# Mutations in a minibinder against a DUF4913 protein

The target is a DUF4913 domain-containing protein from Actinomycetes. Its binding site is mostly helical and includes charged, polar and hydrophobic side chains.

Target sequence: MTTLAPETTQEQPQKGQSTTEQPKQPAFILYMDGPEYQDGLNRLTLWVRHLLLPVYGREVTSNAPWCNRWWEHKEAVAQLYGLWMAWQELTGPESAGTGPATWHRDYLTHIMAALRDPQGPFAGCKPGAHRAKEAPGMDQYPG

The binder has 63 residues and faces the site with its first and third helices.

Starting binder sequence: NLTAKAFREIEELLDKFIEEGDDAEEFKKELEKLKKKYGKEFSEIAANFLSYFRNYKKRKAAQ

A model of the two together, with the target as the first chain:
């Protein structure tokens, strides 16, 4: 009986490795609820308030709307959260030298254009006048 | 740019305190060192980060 074992490159996980030192990758905010969601939203708000808007905020007009209560729009929360995660990856100390340009071209430009679309999530919002949006309906899926 | 550099430093400080579980008074002490480094424009950012950390600790303690 001549059975050759598979190659020895199969490695088990390092069971003795400390789990206290791994980088913490936050879950996407739409998977969060309760205190986790609130902590995630609060943390995102620090970045939006103190970096995104002071550096990249633009004049608010009817053709490029913005909502001072952007956190009331779940689409905006989701998109800004993704933009913030990309910021950390592409502009951080371990990013490649092309990272900042990639962030501006691929994420900032598209996400802010989508948010500030005159028919986007902030349509009808003005400074001091938040306007909630009603979701479209859906029939019962027969599944 | 001072805003982006200061923001990165305070984010790193916050992450350290979240991971190590130190209290808010120690965090405030470290924030005062950053305020000396970056000047008065740092005060609003520091206050908002301190408020965030205090609220984070309260929520974590309630879980």
């Amino acid at each position: 009986m001549t059975t050759l074992a598979p190659e020895t490159t199969q490695e088990q996980p390092q069971k003795g490795q400390s789990t206290t030192e791994q980088p913490k990758q936050p879950a996407f905010i739409l998977y969060m609820d309760g205190p986790e969601y609130q902590d995630g939203l609060n943390r995102l708000t620090l970045w939006v308030r103190h970096l995104l808007l002071p550096v990249y905020g633009r004049e608010v007009t009817s053709n490029a709307p913005w909502c001072n209560r952007w956190w009331e729009h779940k689409e905006a929360v989701a998109q800004l959260y993704g933009l913030w995660m990309a910021w950390q990856e592409l502009t951080g100390p371990e990013s490649a030298g092309t990272g900042p340009a990639t962030w501006h071209r691929d994420y900032l430009t598209h996400i802010m254009a989508a948010l500030r679309d005159p028919q986007g999530p902030f349509a009808g919002c003005k400074p001091g006048a938040h306007r909630a949006k009603e979701a479209p309906g859906m029939d019962q899926y027969p599944g | 740019n001072l805003t982006a550099k200061a923001f990165r430093e305070i984010e790193e400080l916050l992450d350290k305190f979240i991971e190590e579980g130190d209290d808010a008074e120690e965090f405030k002490k470290e924030l005062e060192k950053l305020k000396k480094k970056y000047g008065k424009e740092f005060s609003e950012i520091a206050a908002n980060f301190l408020s965030y950390f205090r609220n984070y600790k309260k929520r974590k303690a309630a879980q």

All structures and mutational effects described here come from computation, not from experiment. Each trial mutates the baseline, meaning the best design so far, and is compared with it. Mutated residues always belong to the binder.

## Trial 1: E44D+Y52E

In helix 3, E44 forms a salt bridge with target R49 and rests against H50, while Y52 lies across target N42, R43 and L46. With E44D+Y52E, the binder is predicted to bind much as before, and the baseline is unchanged.

The shorter D44 loses the salt bridge. E52 hydrogen-bonds to target N42 and still touches L46, but sits near the like charge of target D39. New contacts from binder L2, A4 and R8 may offset these costs.

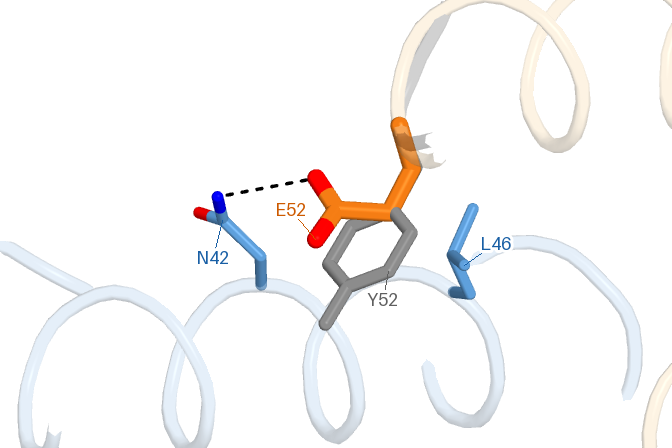
Y52E beside target N42 and L46, with the old binder overlaid on the new pose, the old side chain in gray, the new one in orange and target residues in blue. These views use one predicted model apiece and draw its polar contacts as dashes; the text counts only contacts that most of the models share.

## Trial 2: I18D+E44D

I18 in helix 1 only grazes target R43, and E44 pairs with target R49. Against the baseline, I18D+E44D likely loses on predicted binding and is discarded.

D18 finds no stable partner and D44 again gives up its salt bridge, although binder E11 gains one with target R43. The lost bridge may contribute, but E44D is tolerated alongside Y52E, so I18D is also suspect.

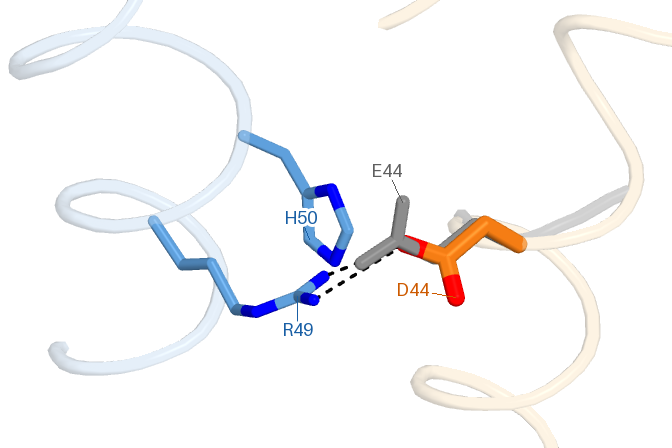
E44D beside target R49 and H50.

## Trial 3: F7L+L14M+Y56L

F7 in helix 1 nestles among target L46, W47, H50 and L51. L14 touches target R43, and Y56 in helix 3 touches target D39. F7L+L14M+Y56L is a large loss for predicted binding and is not kept.

The variant cannot be placed reliably on the target. Leucine may fill the hydrophobic patch less well than the phenyl ring of F7, though the three effects cannot be separated.

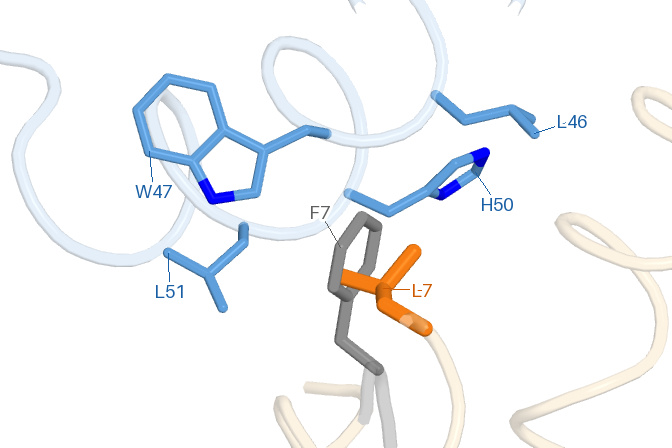
F7L with target L46, W47, H50 and L51.

## Trial 4: I45M

I45 in helix 3 leans against target H50. With I45M, the binder is expected to bind more avidly, and this design becomes the baseline.

M45 touches the same histidine, while binder E11 gains a salt bridge with target R43 and binder R59 leaves target P35. The flexible methionine may fit the imidazole ring better than isoleucine does, but the contacts do not establish this.

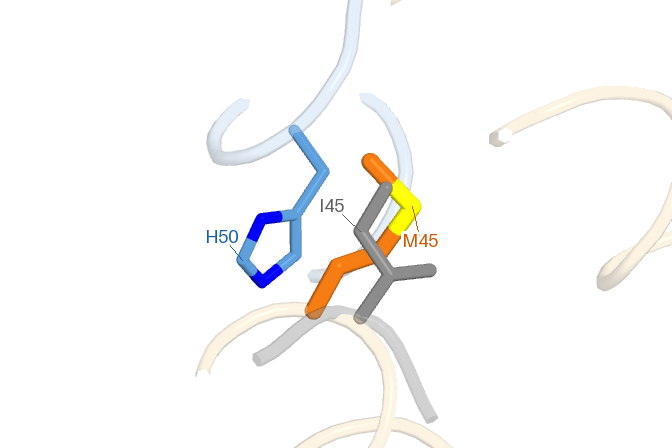
I45M next to target H50.

## Trial 5: M45H

The newly installed M45 has target H50 as its partner. Against the baseline, M45H likely loses on computed binding, so methionine stays.

H45 still touches target H50, and the contacts alone do not explain the loss. A rigid, polar ring may simply be a poorer fit in this space.

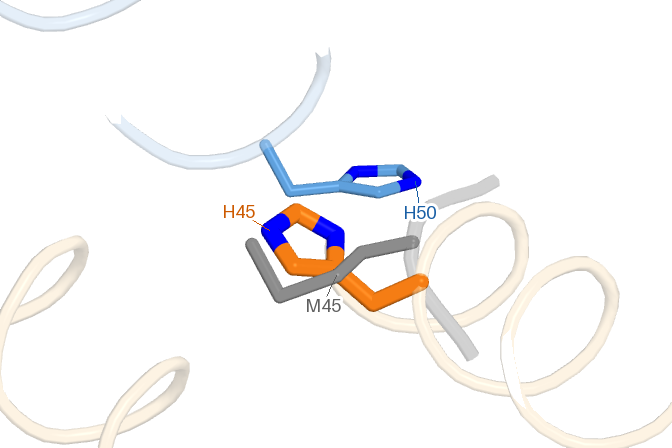
M45H next to target H50.

## Trial 6: F49W

F49 in helix 3 makes a hydrophobic contact with target L46. F49W is a predicted loss for binding and is set aside.

W49 keeps that contact and reaches target R43, while binder L14 loses touch with the same arginine. Binder R59 regains target P35. The larger indole may crowd the space around target R43.

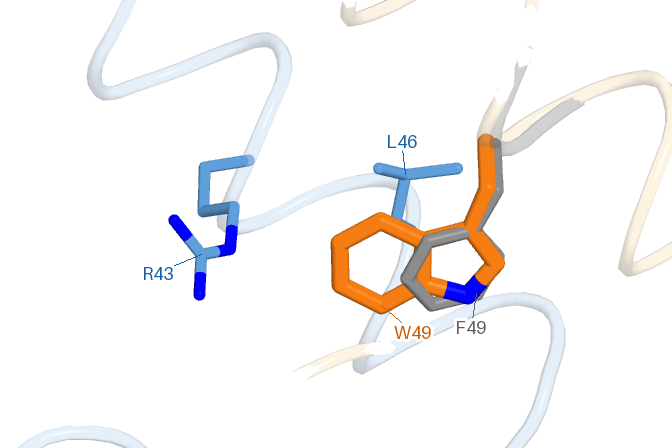
F49W with target R43 and L46.

## Trial 7: M45G

This mutation replaces M45, which lies against target H50, with glycine. With M45G, the binder is predicted to bind far less avidly, and the baseline stands.

No dependable model of the complex emerges. Glycine offers the histidine no side chain and tends to destabilize helices, and either effect could account for the result.

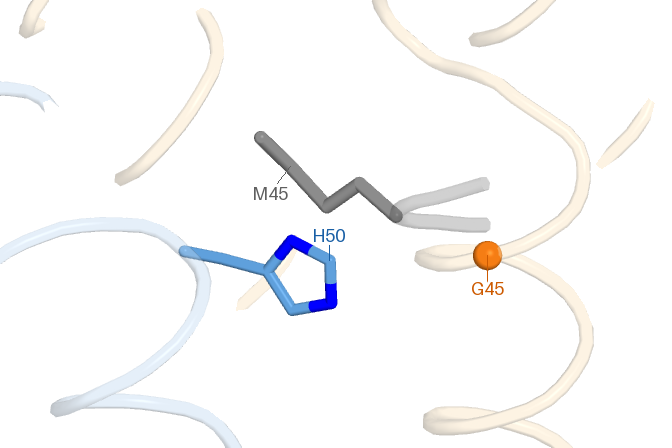
M45G near target H50, with the variant overlaid on the earlier design's pose.

## Trial 8: F7L+Y52R

F7 occupies the patch around target W47. In this baseline, Y52 hydrogen-bonds to target D39 and also covers N42, R43 and L46. F7L+Y52R likely loses heavily on predicted binding and is dropped.

The binding geometry is too uncertain to assign contacts. Another large loss involving F7L suggests that the ring matters, although R52 could also be repelled by target R43.

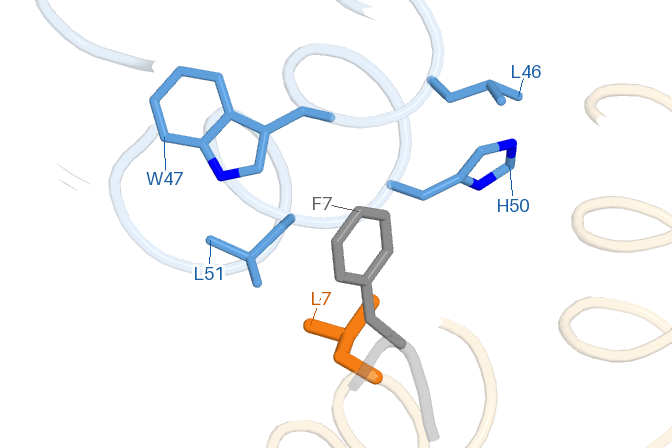
F7L among target L46, W47, H50 and L51, with the variant overlaid on the earlier design's pose.

## Trial 9: T3I+E12Q

In helix 1, T3 brushes target H50 and P54, and E12 has no consistent target contact. T3I+E12Q is computed to be about binding-neutral, so the baseline is retained.

I3 settles against target P54, Q12 stays out of the interface, and binder R59 regains target P35. The added nonpolar contact seems to count for little by itself.

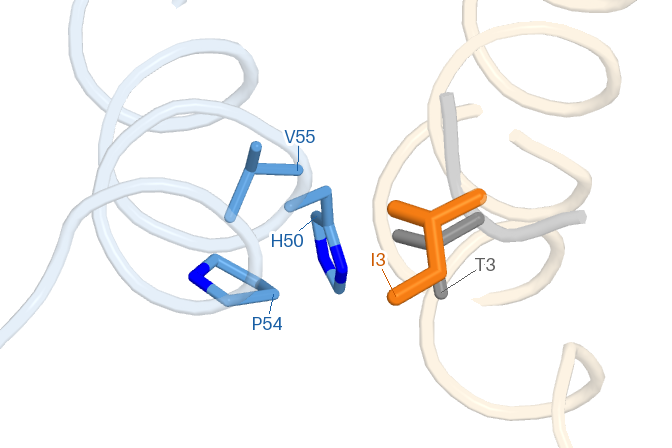
T3I with target H50, P54 and V55.

## Trial 10: T3Q+F7T+M45S

All three positions border target H50: T3 lightly, F7 within the hydrophobic patch, and M45 from helix 3. With T3Q+F7T+M45S, the binder is expected to bind much less avidly, and none of the mutations is kept.

The modelled complex is unreliable. Small polar side chains at positions 7 and 45 probably remove much of the nonpolar surface around the histidine, but no single mutation can be blamed.

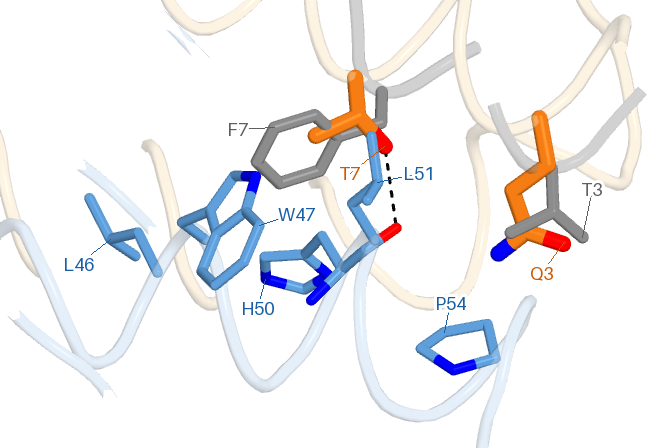
F7T and T3Q with target L46, W47, H50, L51 and P54.

## Trial 11: T3I+E12Q+N48D

T3 skims target H50 and P54, E12 lacks a steady partner, and N48 in helix 3 hydrogen-bonds to target H50. Against the baseline, T3I+E12Q+N48D likely wins on predicted binding, and all three mutations are carried forward.

D48 preserves the hydrogen bond and adds a salt bridge with target R49. I3 contacts target P54 and V55, while binder E44 loses its contact with target H50. Because T3I+E12Q alone is about neutral in trial 9, N48D appears decisive, probably by adding a complementary charge with little change in shape.

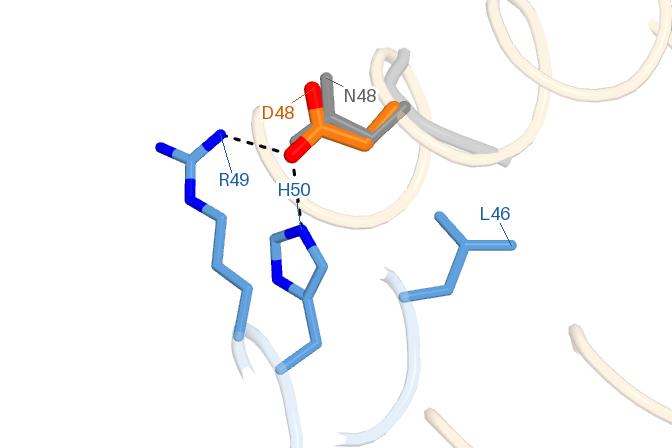
N48D with target L46, R49 and H50.

## Trial 12: A4S+E11I+Y52H

In helix 1, A4 just reaches target L51 and E11 forms a salt bridge with target R43. Y52 hydrogen-bonds to target D39 and spans N42, R43 and L46. A4S+E11I+Y52H is a large predicted loss for binding and is discarded.

No trustworthy placement of the binder is found. Removing a charge pair while shrinking the ring at position 52 could weaken both helices' hold near target R43.

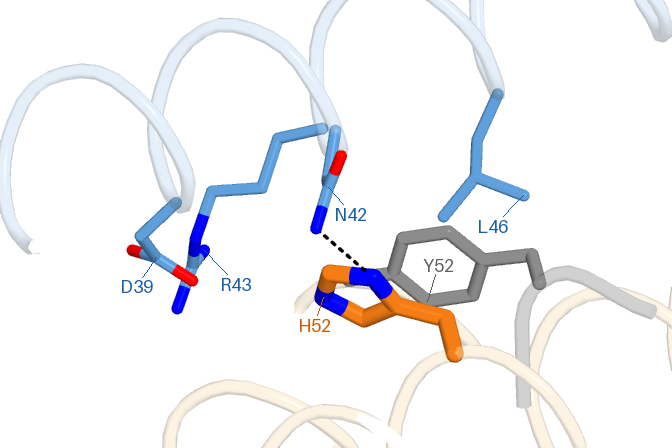
Y52H with target D39, N42, R43 and L46.

## Trial 13: L2N+I18R

L2, in the N-terminal loop, makes no lasting target contact, and I18 has only a marginal one with target R43. With L2N+I18R, the modelled binder may well bind more avidly, and it becomes the baseline.

R18 forms a salt bridge with target D39 despite the nearby positive charge of target R43. Binder Y52 also settles against that aspartate. Since N2 remains unengaged, the new charge pair is the more plausible cause, though it is not tested alone.

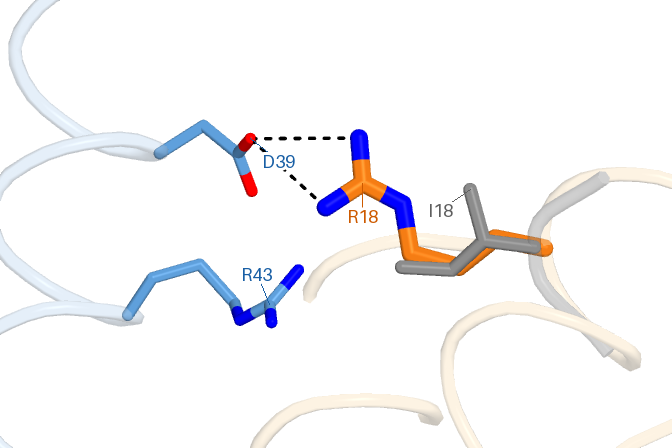
I18R with target D39 and R43.

## Trial 14: L14D+Y38F+M45T

L14 rests on target R43, Y38 in helix 2 has no regular target contact, and M45 meets target H50. Against the baseline, L14D+Y38F+M45T likely wins on computed binding, and the set is adopted.

D14 forms a salt bridge with target R43, and binder T45 adds a hydrogen bond to target H50 while staying packed against it. F38 remains outside the interface. Elsewhere, binder E11 hydrogen-bonds to target W84, R18 touches target R43 and Y56 touches target D39, whereas Y52 releases both target D39 and R43. Better polar pairing may explain the gain, but the mutations are not separated here.

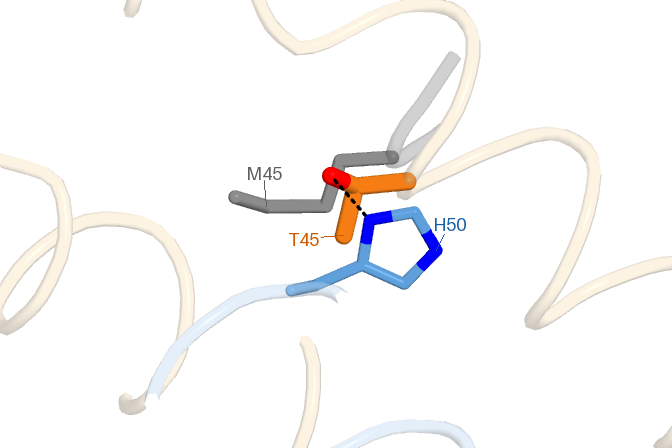
M45T next to target H50.

## Trial 15: I3V+R8G+F49I

In helix 1, I3 now contacts target L51 and V55, and R8 lies against P93 in a target loop. F49 touches target L46. I3V+R8G+F49I is a large loss for modelled binding, and the baseline stays.

The variant has no well-defined bound position. All three side chains shrink, which probably thins the packing, and glycine may also loosen helix 1.

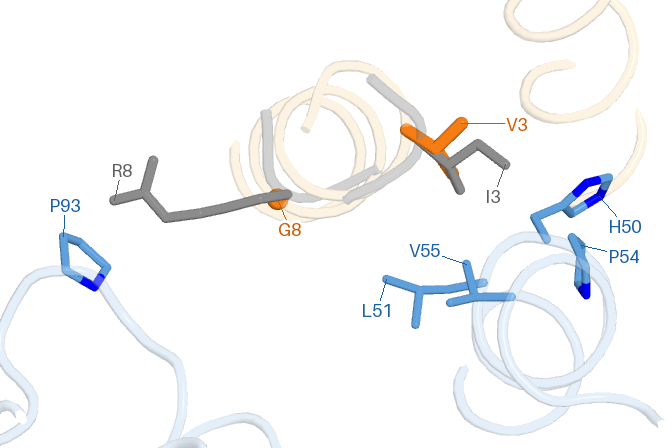
I3V and R8G with target H50, L51, P54, V55 and P93, with the variant overlaid on the earlier design's pose.

## Trial 16: D15N

D15 in helix 1 forms a salt bridge with target R43. With D15N, the binder is predicted to bind about as before, so aspartate is retained.

N15 hydrogen-bonds to the same arginine. With binder E11 and D14 already supplying negative charge, a neutral polar group appears sufficient here.

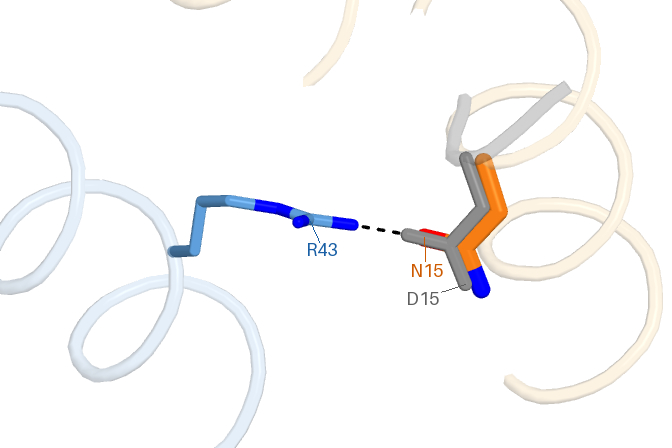
D15N next to target R43.

## Trial 17: T45M+F53Y

Binder T45 touches and hydrogen-bonds to target H50, while F53, also in helix 3, has no persistent target contact. Against the baseline, T45M+F53Y likely ties on predicted binding and is not adopted.

M45 keeps the packing without the hydrogen bond, and Y53 finds no partner. Binder I3 loses target V55, and binder E11 loses its bond to target W84. Methionine and threonine seem comparable here, which hints that the gain in trial 14 owes more to L14D than to M45T.

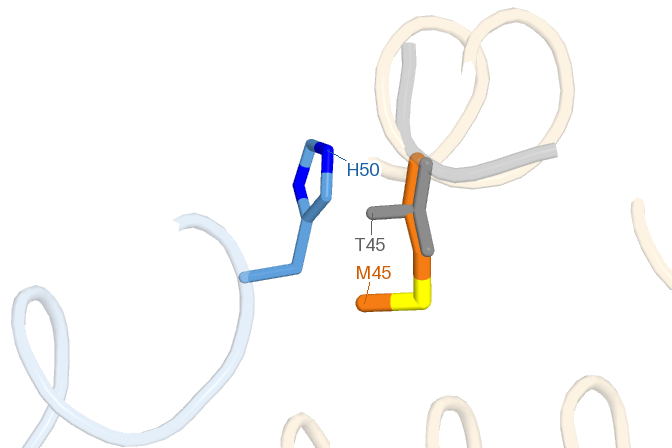
T45M next to target H50.

## Trial 18: F49V+Y52I+Y56N

These aromatic residues line helix 3, with F49 on target L46, Y52 on target N42 and L46, and Y56 on target D39. F49V+Y52I+Y56N is a large predicted loss for binding and is not kept.

The complex cannot be modelled with confidence. The smaller side chains probably fail to cover the target helix, and β-branched valine and isoleucine may destabilize helix 3. Since Y52E is tolerated in trial 1, not every ring need be essential.

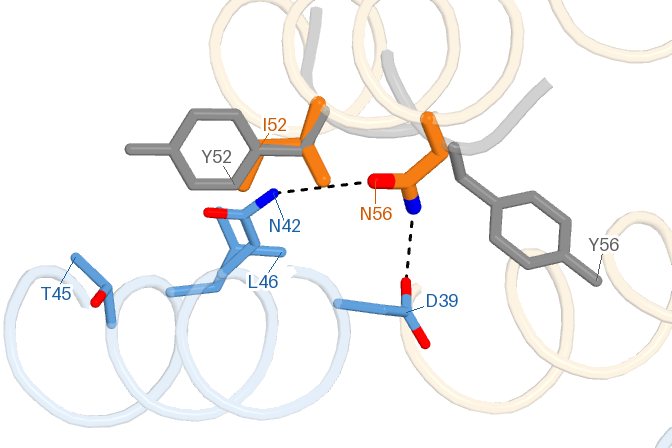
Y52I and Y56N with target D39, N42, T45 and L46.

## The final design

The best design is the one from trial 14, which carries L2N+T3I+E12Q+L14D+I18R+Y38F+I45T+N48D relative to the start. It is predicted to bind far better than the starting binder, and its interface is modelled with confidence.

Final binder sequence: NNIAKAFREIEQLDDKFREEGDDAEEFKKELEKLKKKFGKEFSETAADFLSYFRNYKKRKAAQ

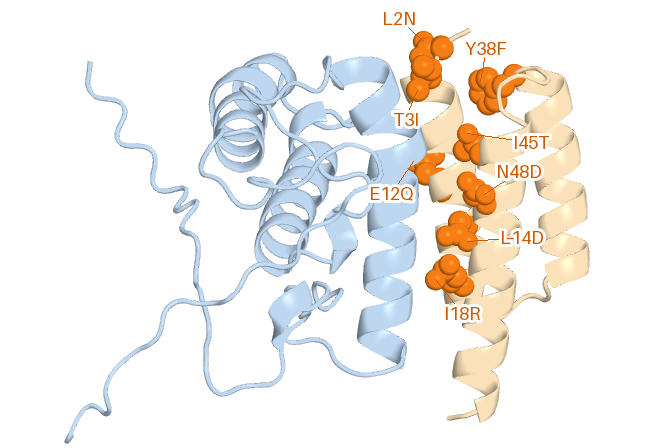
The final complex, with the target in pale blue, the binder in pale orange and side chains that differ from the start as orange spheres.

## What the target wants from a binder

The predictions favor a hydrophobic center flanked by complementary charges. Binder F7 sits among target L46, W47, H50 and L51, with I3 alongside, while binder F49, Y52 and Y56 follow the target helix from L46 to D39. At binder position 45, methionine or threonine suits target H50.

Acidic side chains are favored opposite the target's arginines: binder E11, D14 and D15 around target R43, and binder E44 and D48 at target R49. The evidence is clearest for D48, and position 15 also accepts asparagine. Binder R59 pairs with target D39. Arginine at position 18 accompanies a predicted gain, although its own bridge to target D39 is absent from the final model.

The predictions disfavor glycine or histidine at position 45 and tryptophan at position 49. They also argue against shrinking F7 or F49: every variant that does so is predicted to bind far more weakly, although each carries other mutations as well.